A minibinder against the lactam utilization protein LamB/YcsF

A histidine on one helix of the target, the lactam utilization protein LamB/YcsF of Teredinibacter turnerae, lies among the aromatic rings of a 70-residue minibinder. From this helix the site runs across strands and loops to a more polar patch. All structures and outcomes here are computed, not measured, with each edit judged from a predicted interface.

Target sequence: MVKLNCDLGEGLDALDAQVMPFLQMANIACGAHAGNPERLKKSLELAKAHAVTCGAHPGYPDRDNMGRQSLALSESALTDTLLSQLTLFQNLCRETATTMAYIKPHGALYNDMMCDLHLFARVVKILASHCPSIPVLIQAMPSNHEHVHIAAQLGQTLWFEGFADRAYAPSGRLEPRSKPGAVHTDIGTIVKQARELTENGRVQATNGNWIELQVDTLCVHSDTQNALTAVKQLHHYLDTQSEGPRV

Starting binder: DDDDEDDEEDEFILRFFRLQIAQFKRQYPNRKKRLRKSNKRWLRKILEFFRKHGPSEAVIREIERLIDDL

The predicted pose of the binder on its target:
């Protein structure tokens, strides 16, 4: 069934503890854009206590902007920052008897990969070489056939993510956070969008058109008003869906 | 060897379609009208992109059979 994921380990420790029981997948900051080794270890222990699958959440090394501004990194700088973050995560997985089950890039790195196939290929090549057999979670988009083609040639498994709490532009990209209406805060809207993504393989764009998307997981963000309520409602919806239709 | 890499690439491509089709089959069998059609269109778009630049004819035919059976 479709799994619920959320970004964690970014400095909201009390909220992290409240949302973790309702997640299937936890994207945990690796210390470059947010977090540190102590917080990362606590997040892994918290996920383990709730049987939540752990993923590394590496980003650009720009703490001041939370990894949300693009950086023009050289090939070597990109390799170094990705590998240092993943090595830290894997070391702490060993210490906590947890597993790095997937990698989800963070923020601007995530978005840049979806906008630039050359960058996408470079990142995937680094990850496939250093972390073989570990899935990479990317945005579900109409253009995913291009990502699958590159990843298959490099032996990289992809997982596809939809967003329950973000508005979609007609292109299939997320509306920028700065644009009014870009973040859904109405619970009914969030649950309806989750239902369309999971049950119908589509999402309604801001112009009213439907975009076909295939998702393995739904993201919900903890940094919005009503975030805990949204997480609980999505958990309930997905749990009911996994039981199948009721007579 | 180059031949080994081509065989490996074919194997990865075939594995992608098998895993994805298995995932689609586990989702909501009783509610698969719109979703099933959407899944097939998505897989065929990916296969169409591969046909020009990718796997052997034998692998393509096997993938076509798998999609048709979805």
């Amino acid at each position: 069934m479709v799994k619920l994921n959320c970004d964690l380990g970014e400095g909201l420790d009390a909220l992290d503890a409240q949302v973790m029981p309702f997640l299937q997948m936890a994207n945990i900051a690796c210390g470059a854009h947010a977090g540190n080794p102590e917080r990362l270890k606590k997040s892994l222990e918290l996920a383990k206590a709730h049987a939540v699958t752990c993923g590394a959440h590496p980003g650009y090394p720009d703490r001041d902007n939370m990894g949300r501004q693009s950086l023009a990194l050289s090939e070597s700088a990109l390799t170094d920052t990705l590998l240092s973050q993943l090595t830290l995560f894997q070391n702490l997985c060993r210490e906590t008897a947890t597993t790095m089950a997937y990698i989800k890039p963070h923020g601007a790195l995530y978005n840049d990969m979806m906008c630039d196939l050359h960058l996408f290929a470079r990142v995937v090549k680094i990850l496939a070489s250093h972390c073989p057999s570990i899935p990479v979670l990317i945005q579900a988009m109409p253009s995913n056939h291009e990502h699958v083609h590159i990843a298959a040639q490099l032996g990289q498994t992809l997982w596809f993510e939809g967003f329950a709490d973000r508005a979609y532009a007609p292109s299939g990209r997320l509306e920028p956070r700065s644009k009014p209406g870009a973040v859904h805060t109405d619970i009914g809207t969030i649950v309806k969008q989750a239902r369309e993504l999971t049950e119908n393989g589509r999402v309604q764009a801001t112009n009213g058109n439907w975009i076909e998307l295939q998702v393995d997981t739904l993201c919900v963000h903890s940094d919005t008003q009503n975030a805990l309520t949204a997480v609980k409602q999505l958990h309930h919806y997905l749990d009911t869906q996994s039981e199948g239709p009721r007579v | 060897d180059d031949d080994d890499e081509d065989d490996e690439e074919d194997e990865f491509i075939l594995r992608f379609f098998r895993l994805q089709i298995a995932q689609f089959k586990r989702q909501y069998p009783n509610r698969k009208k719109r979703l099933r059609k959407s899944n097939k269109r998505w897989l065929r778009k990916i296969l169409e992109f591969f046909r020009k630049h990718g796997p052997s004819e034998a692998v393509i035919r096997e993938i076509e059979r798998l999609i048709d059976d979805l």

The histidine is His149, and the rings belong to Phe49, Phe50 and His53 on the binder's second helix. On that same binder helix, Trp42 rests on target Phe160 and Gln214, and Arg41 pairs with target Glu212. Below, Met1, Val2 and all residues numbered above 70 are the target's. Each mutant is compared with the reference, the best design so far.

The first mutant changes Phe16 to Tyr, Arg31 to Pro and Lys45 to Gly, which seems to hurt predicted binding. Lys45, on the second helix, hydrogen-bonds to the Pro142 backbone and leans on His145, and glycine does neither. Tyr16 keeps Val148 and adds Ala152, while loop position 31 has no lasting contact either way. Binder Glu9 and Phe12 also lose their contacts. No single edit can be blamed, and none is kept.

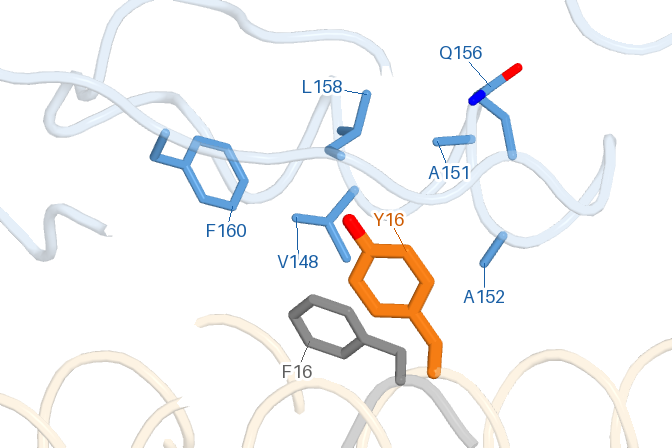
Phe16 to Tyr, with the old side chain gray, the new one orange, and target residues including Val148 and Ala152 blue. In every panel, a dashed line is a polar contact in that particular model; some don't hold up in repeat predictions, and the text doesn't count them.

Versus the reference, the Asn30 to Ile mutant is predicted to be the weaker binder. This loop asparagine only grazes Pro245, and isoleucine finds no steady partner. Binder Gln27 even gains a hydrogen bond to the Val215 backbone, so the contacts leave the loss unexplained.

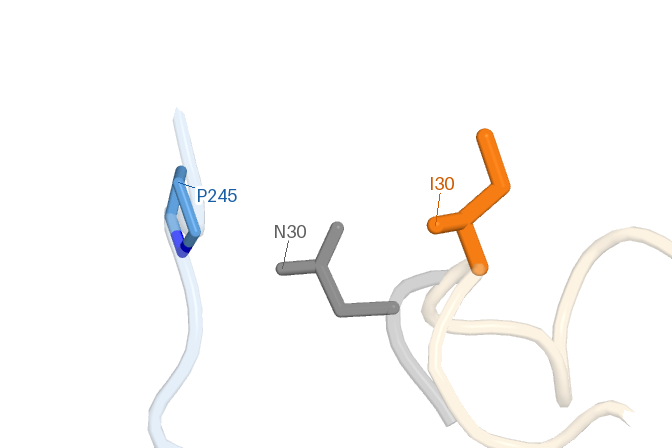
Asn30 to Ile, with target Pro245.

The Gln27 to Glu edit is about neutral for predicted affinity. From the first helix, glutamine brushes Val2 and Val215, whereas glutamate brushes Met1, perhaps too lightly for the charge to matter. Binder Ser38 loses a hydrogen bond to Gln214 at no evident cost. The reference stays.

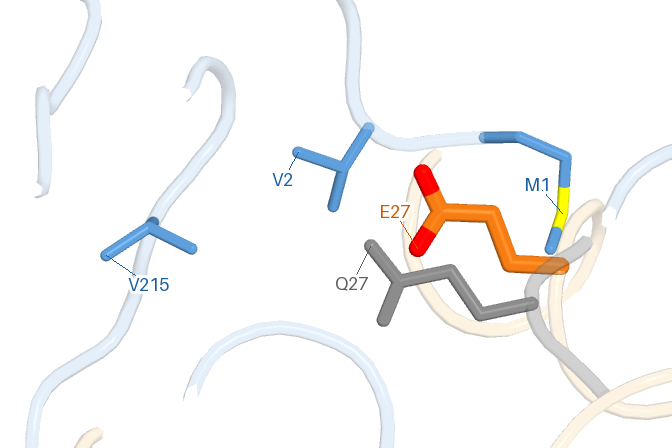
Gln27 to Glu, with target Met1, Val2 and Val215.

With Arg15 to Leu, Phe24 to Leu and Asn39 to Asp, we'd expect binding to be far weaker than the reference's. Beforehand, Phe24 lies against Gln214, Asn39 skims it, and Arg15 has no steady partner. The mutant cannot be placed reliably on the target, so harm from a lost ring or a new charge beside Gln214 remains conjecture.

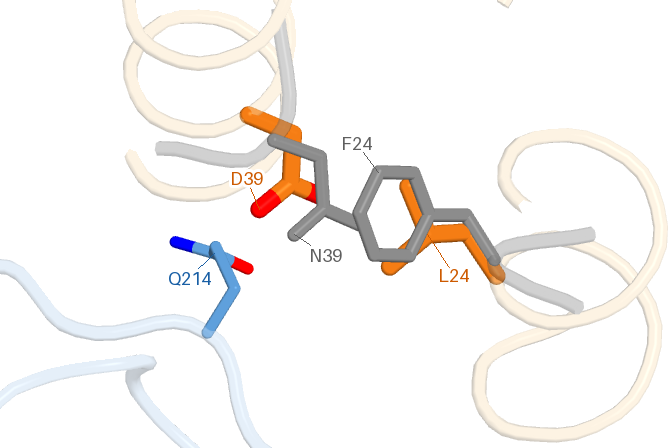
Asn39 to Asp and Phe24 to Leu, laid onto the reference pose beside target Gln214.

Were the binder to change Arg34 to Asp, the predicted result would be a loss of binding. Arg34, on the second helix, sits near the like charge of Arg202, so an acid might look suitable. Yet the long arginine also lies along Asn200 and Arg202, while the short aspartate holds neither, and binder Glu9 loses its hydrogen bond to Gln153. Reach may matter more than charge here.

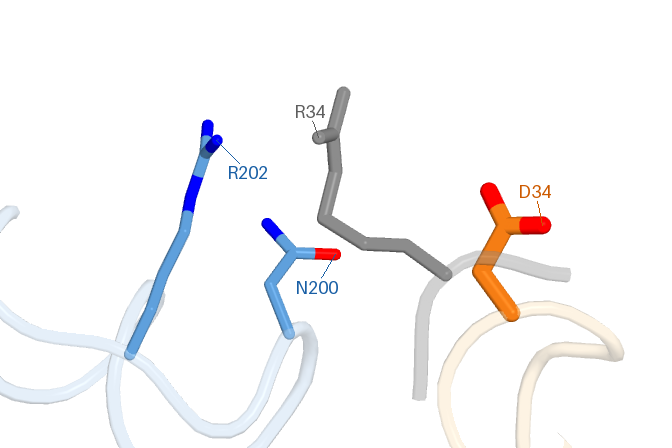
Arg34 to Asp, with target Asn200 and Arg202.

The Tyr28 to His mutant's modelled affinity probably stays level with the reference. The loop tyrosine touches and hydrogen-bonds to Gln241, while histidine only skims Val2 and Thr198, and binder Ser38 loses its bond to the Gly201 backbone. These bonds appear to contribute little. The starting design remains the reference.

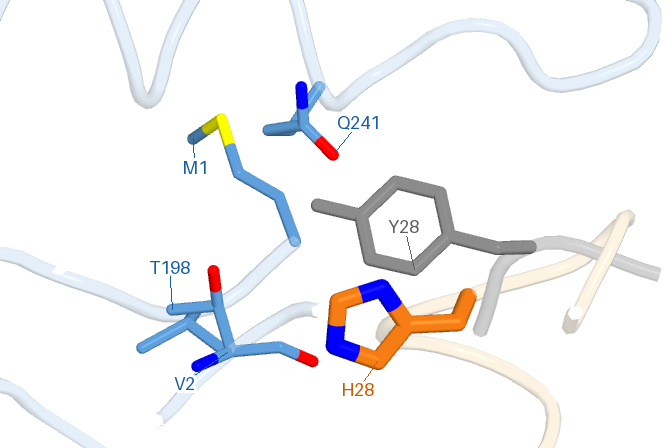
Tyr28 to His, with target Val2, Thr198 and Gln241.

Changing Gln23 to Arg seems to help predicted binding. The glutamine, on the first helix, hardly reaches Met1 and Asp216. Arginine forms a salt bridge with Asp216, lies against Trp159 and hydrogen-bonds to the Leu158 backbone. An acid, an aromatic ring and a backbone carbonyl are natural partners for its flat, positive guanidinium group, which plausibly explains the gain. This mutant becomes the reference.

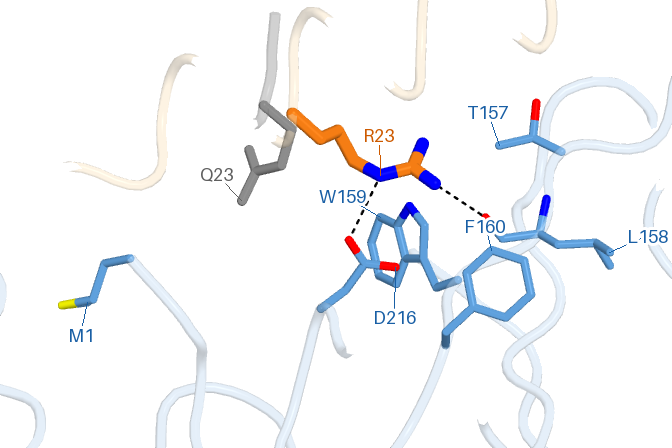
Gln23 to Arg, with target Leu158, Trp159 and Asp216.

Against this reference, the mutant with Arg15 to Tyr, Phe16 to Lys and Arg34 to Trp is predicted to be much the weaker binder. No dependable arrangement of the complex emerges. Arg15 had only grazed Gly155, but lysine brings a charge where Phe16 met the nonpolar Val148, and tryptophan brings rigid bulk where Arg34 met Asn200 and Arg202. Either could contribute.

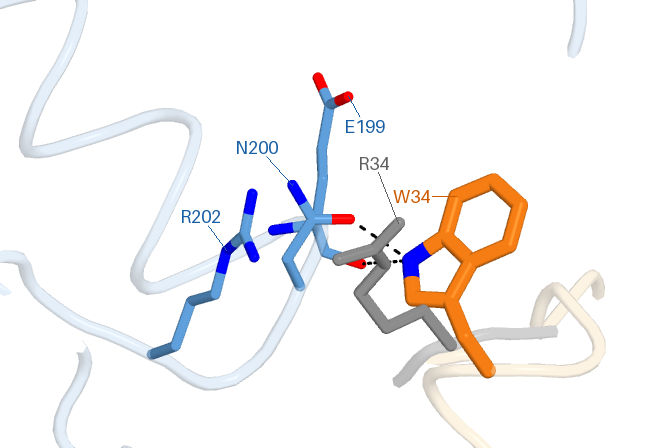
Arg34 to Trp, with target Glu199, Asn200 and Arg202.

Together, Gln27 to Val and Ser38 to Arg greatly reduce predicted affinity. Valine gives up the glutamine's hydrogen bond to the Val215 backbone and pairs backbone to backbone with Met1. On the second helix, Arg38 trades the serine's bonds to Gly201 and Gln214 for one to the Asn200 backbone and a salt bridge with Glu212. These reasonable-looking contacts do not explain so large a loss.

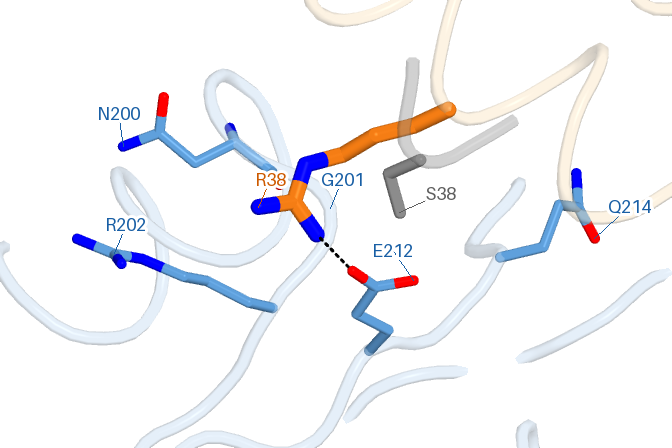
Ser38 to Arg, with target Asn200, Gly201, Glu212 and Gln214.

For the mutant with Phe24 to His, Arg34 to Gln and Phe49 to Leu, we'd expect weaker binding than the reference's. His24 scarcely meets Gln214, where phenylalanine rested, and Gln34 leaves Arg202 and only brushes Asn200. Leu49 keeps the ring's partners, His145, Glu146 and His149, while binder Lys45 exchanges its Pro142 bond for contact with His145. Thinner packing at several places is a possible cause.

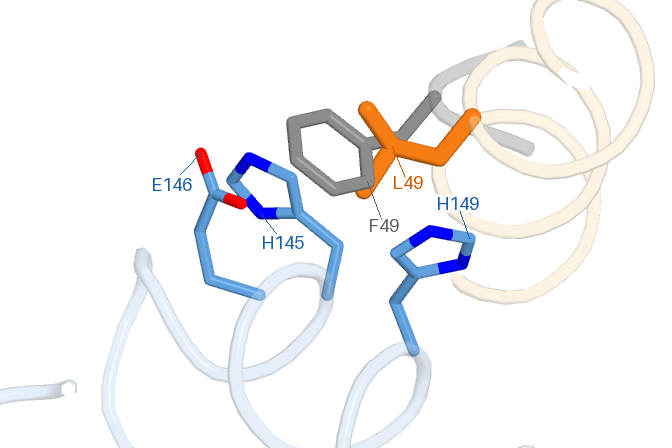
Phe49 to Leu, with target His145, Glu146 and His149.

Were the binder to take on Arg34 to Tyr, Ser38 to Leu and Phe50 to Lys, the computed result would be a large loss of binding. Tyr34 keeps only Asn200, and Leu38 replaces the serine's hydrogen bonds with a nonpolar contact against charged Glu212. Lys50 hydrogen-bonds to His149 but gives up the ring's packing there and on Val148. The binder shifts and Arg23 loses its Leu158 bond, so the damage may be widely shared.

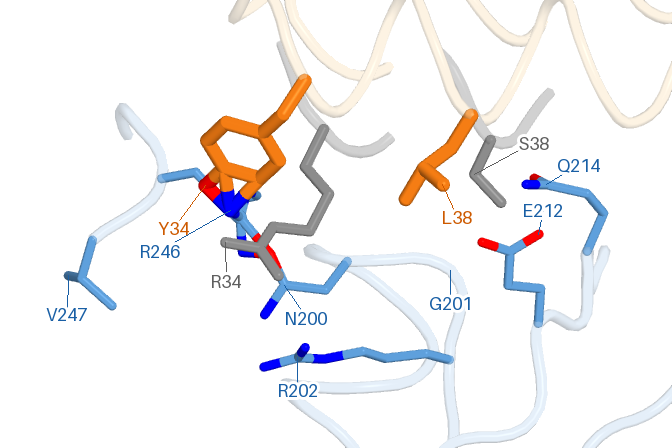
Ser38 to Leu and Arg34 to Tyr, with target Asn200, Arg202, Glu212 and Gln214.

With Ser38 to Arg and Asn39 to Gln, modelled affinity probably rises above the reference. Arg38 again leaves Gly201 and Gln214 for the Asn200 backbone and a salt bridge with Glu212, despite the nearby Arg202. Position 39 only skims Gln214 before and after. The salt bridge is a tempting explanation, but Arg38 fared badly alongside Val27, so context appears to matter and neither edit earns sole credit. Both are carried forward.

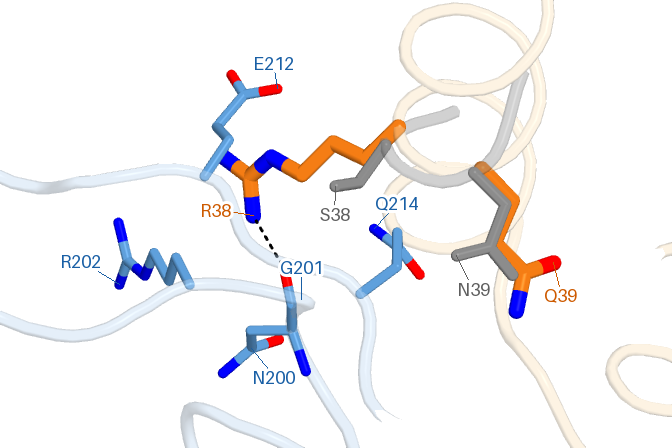
Ser38 to Arg and Asn39 to Gln, with target Asn200, Arg202, Glu212 and Gln214.

Changing Arg23 to Met seems to hurt predicted binding severely. Methionine still lies on Trp159, but makes neither the Asp216 salt bridge nor the Leu158 hydrogen bond, and binder Phe12, Phe24 and Tyr28 lose packing too. This single edit suggests that the position needs the arginine's charged, hydrogen-bonding tip as well as its length.

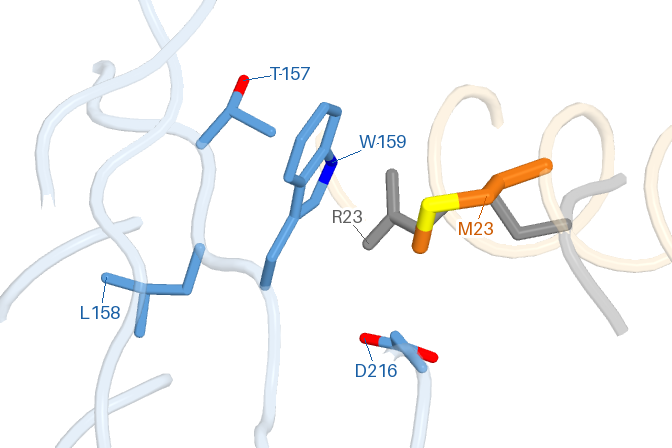
Arg23 to Met, with target Leu158, Trp159 and Asp216.

Versus the reference, the mutant with Arg23 to Phe and Leu35 to Ser is predicted to bind far more weakly. Its position on the target is uncertain. A phenyl ring cannot replace the arginine's polar bonds, which fits the methionine result, but serine also removes the nonpolar side chain that the second helix sets against Glu199 and Asn200.

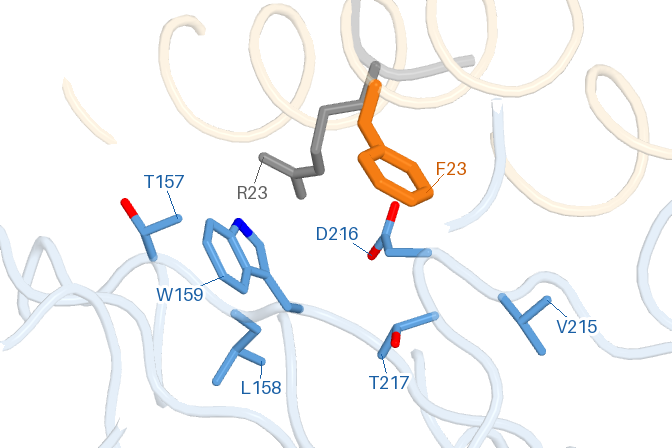
Arg23 to Phe, laid onto the reference pose beside target Leu158, Trp159 and Asp216.

Combining Arg23 to Met, Arg26 to Met and Gln27 to Tyr sharply reduces predicted affinity. Again there is no trustworthy placement. In the reference, Arg26 grazes Met1, and Gln27 lies against Met1 and Asp216, bonding to both backbones. Since Met23 alone is very costly, little can be learned about the other edits.

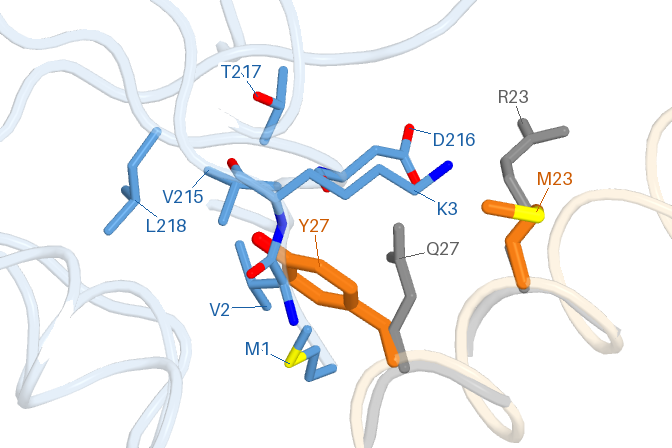
Gln27 to Tyr and Arg23 to Met, laid onto the reference pose beside target Met1, Val2, Val215 and Asp216.

For Tyr28 to His in the present background, we'd expect binding on par with the reference's. The tyrosine now rests on Val2 and Thr198 and bonds to the Val215 backbone. Histidine stays on Thr198 and bonds to that residue's backbone instead, apparently an even trade. Tyrosine is retained.

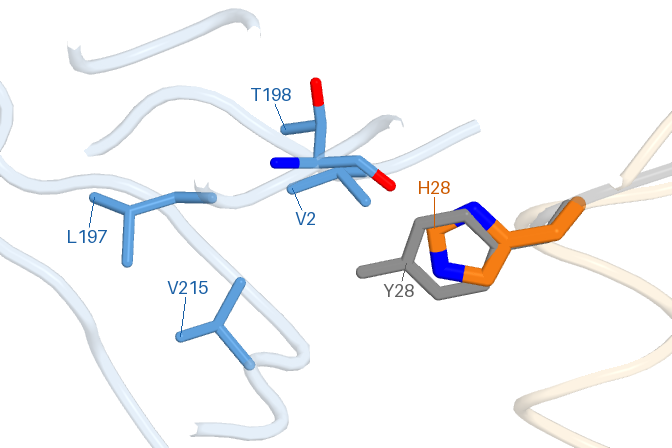
Tyr28 to His, with target Val2, Thr198 and Val215.

Were the binder to adopt Phe24 to Met, Gln27 to Val and His53 to Phe, the predicted result would be improved binding. Met24 keeps Gln214, and Phe53 keeps His149 with a less polar ring. Val27 retains the backbone bond to Met1 and moves its packing from Met1 and Asp216 to Val2. Binder Phe12 moves from Leu154 to Ala152 and Gln153. A better nonpolar fit may be responsible, though no edit is isolated. All three enter the reference.

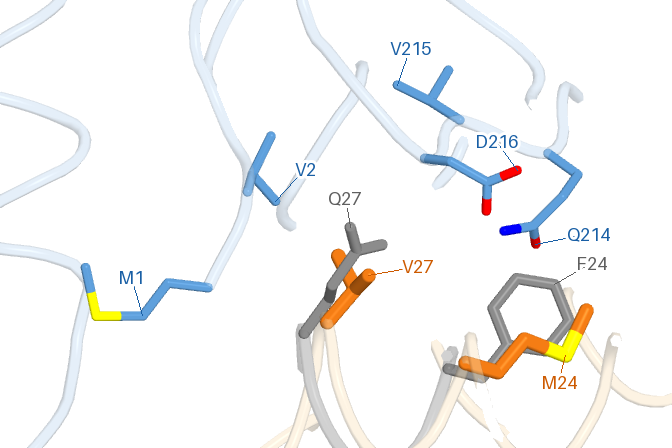
Gln27 to Val and Phe24 to Met, with target Met1, Val2, Gln214 and Asp216.

The Phe16 to Tyr mutant's computed affinity probably sinks below the reference. This first-helix ring keeps Val148 and adds Ala152, so lost contact is not the explanation. The hydroxyl may be poorly accommodated against these nonpolar side chains, in keeping with the earlier mutants that carried tyrosine or lysine here. Phenylalanine stays.

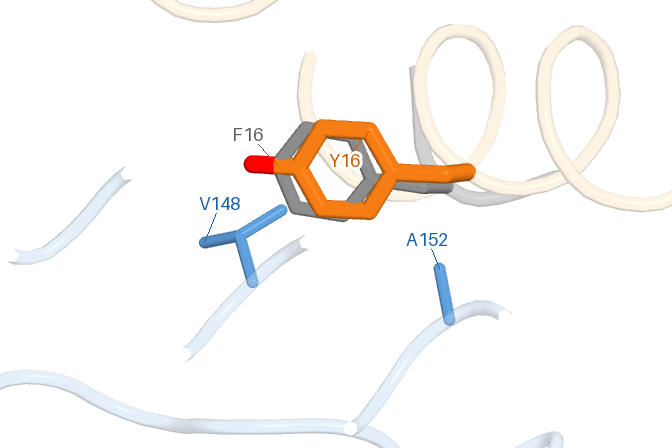
Phe16 to Tyr, with target Val148 and Ala152.

The best design overall carries Gln23 to Arg, Phe24 to Met, Gln27 to Val, Ser38 to Arg, Asn39 to Gln and His53 to Phe. It is predicted to bind far better than the start, and its interface is modelled with confidence.

Final binder: DDDDEDDEEDEFILRFFRLQIARMKRVYPNRKKRLRKRQKRWLRKILEFFRKFGPSEAVIREIERLIDDL

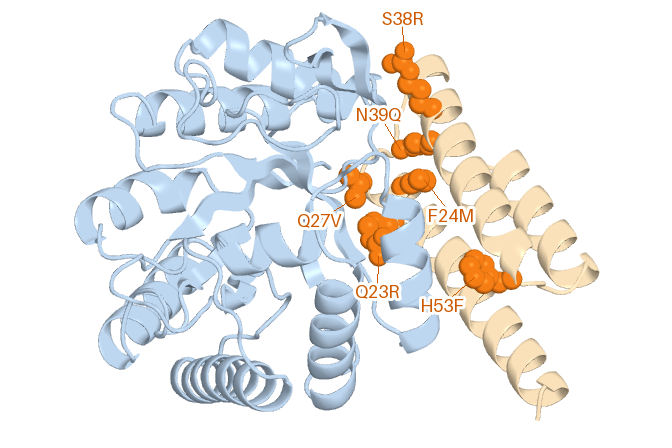
The final complex, with the target pale blue, the binder pale orange and the side chains that differ from the start as orange spheres.

The predictions most clearly favor arginine at binder position 23, where it meets target Asp216, Trp159 and the Leu158 backbone. Along the target helix bearing Val148 and His149, they favor a nonpolar, largely aromatic face of Phe12, Phe16, Ile46, Phe49, Phe50 and Phe53, although only Phe16 is tested alone. At the polar patch, the favored design offers long, basic side chains, with Arg38 and Arg41 on target Glu212 and Arg34 retained despite target Arg202. Met24 and Trp42 cover target Gln214, Val27 meets the target's amino terminus, and Lys45 reaches the Pro142 backbone. Position 28 accepts tyrosine or histidine, while the roles of the unedited Phe12, Arg41, Trp42 and Ile46 rest on contacts alone.

The predictions disfavor an uncharged residue at 23, a hydroxyl on the ring at 16, aspartate at 34 and, for unclear reasons, isoleucine at 30. Lysine in the nonpolar face and glycine at 45 are also suspect, though seen only among other edits. Val27 and Arg38 fare poorly as a pair in one background yet both belong to the best design, so each is best judged together with its neighbours.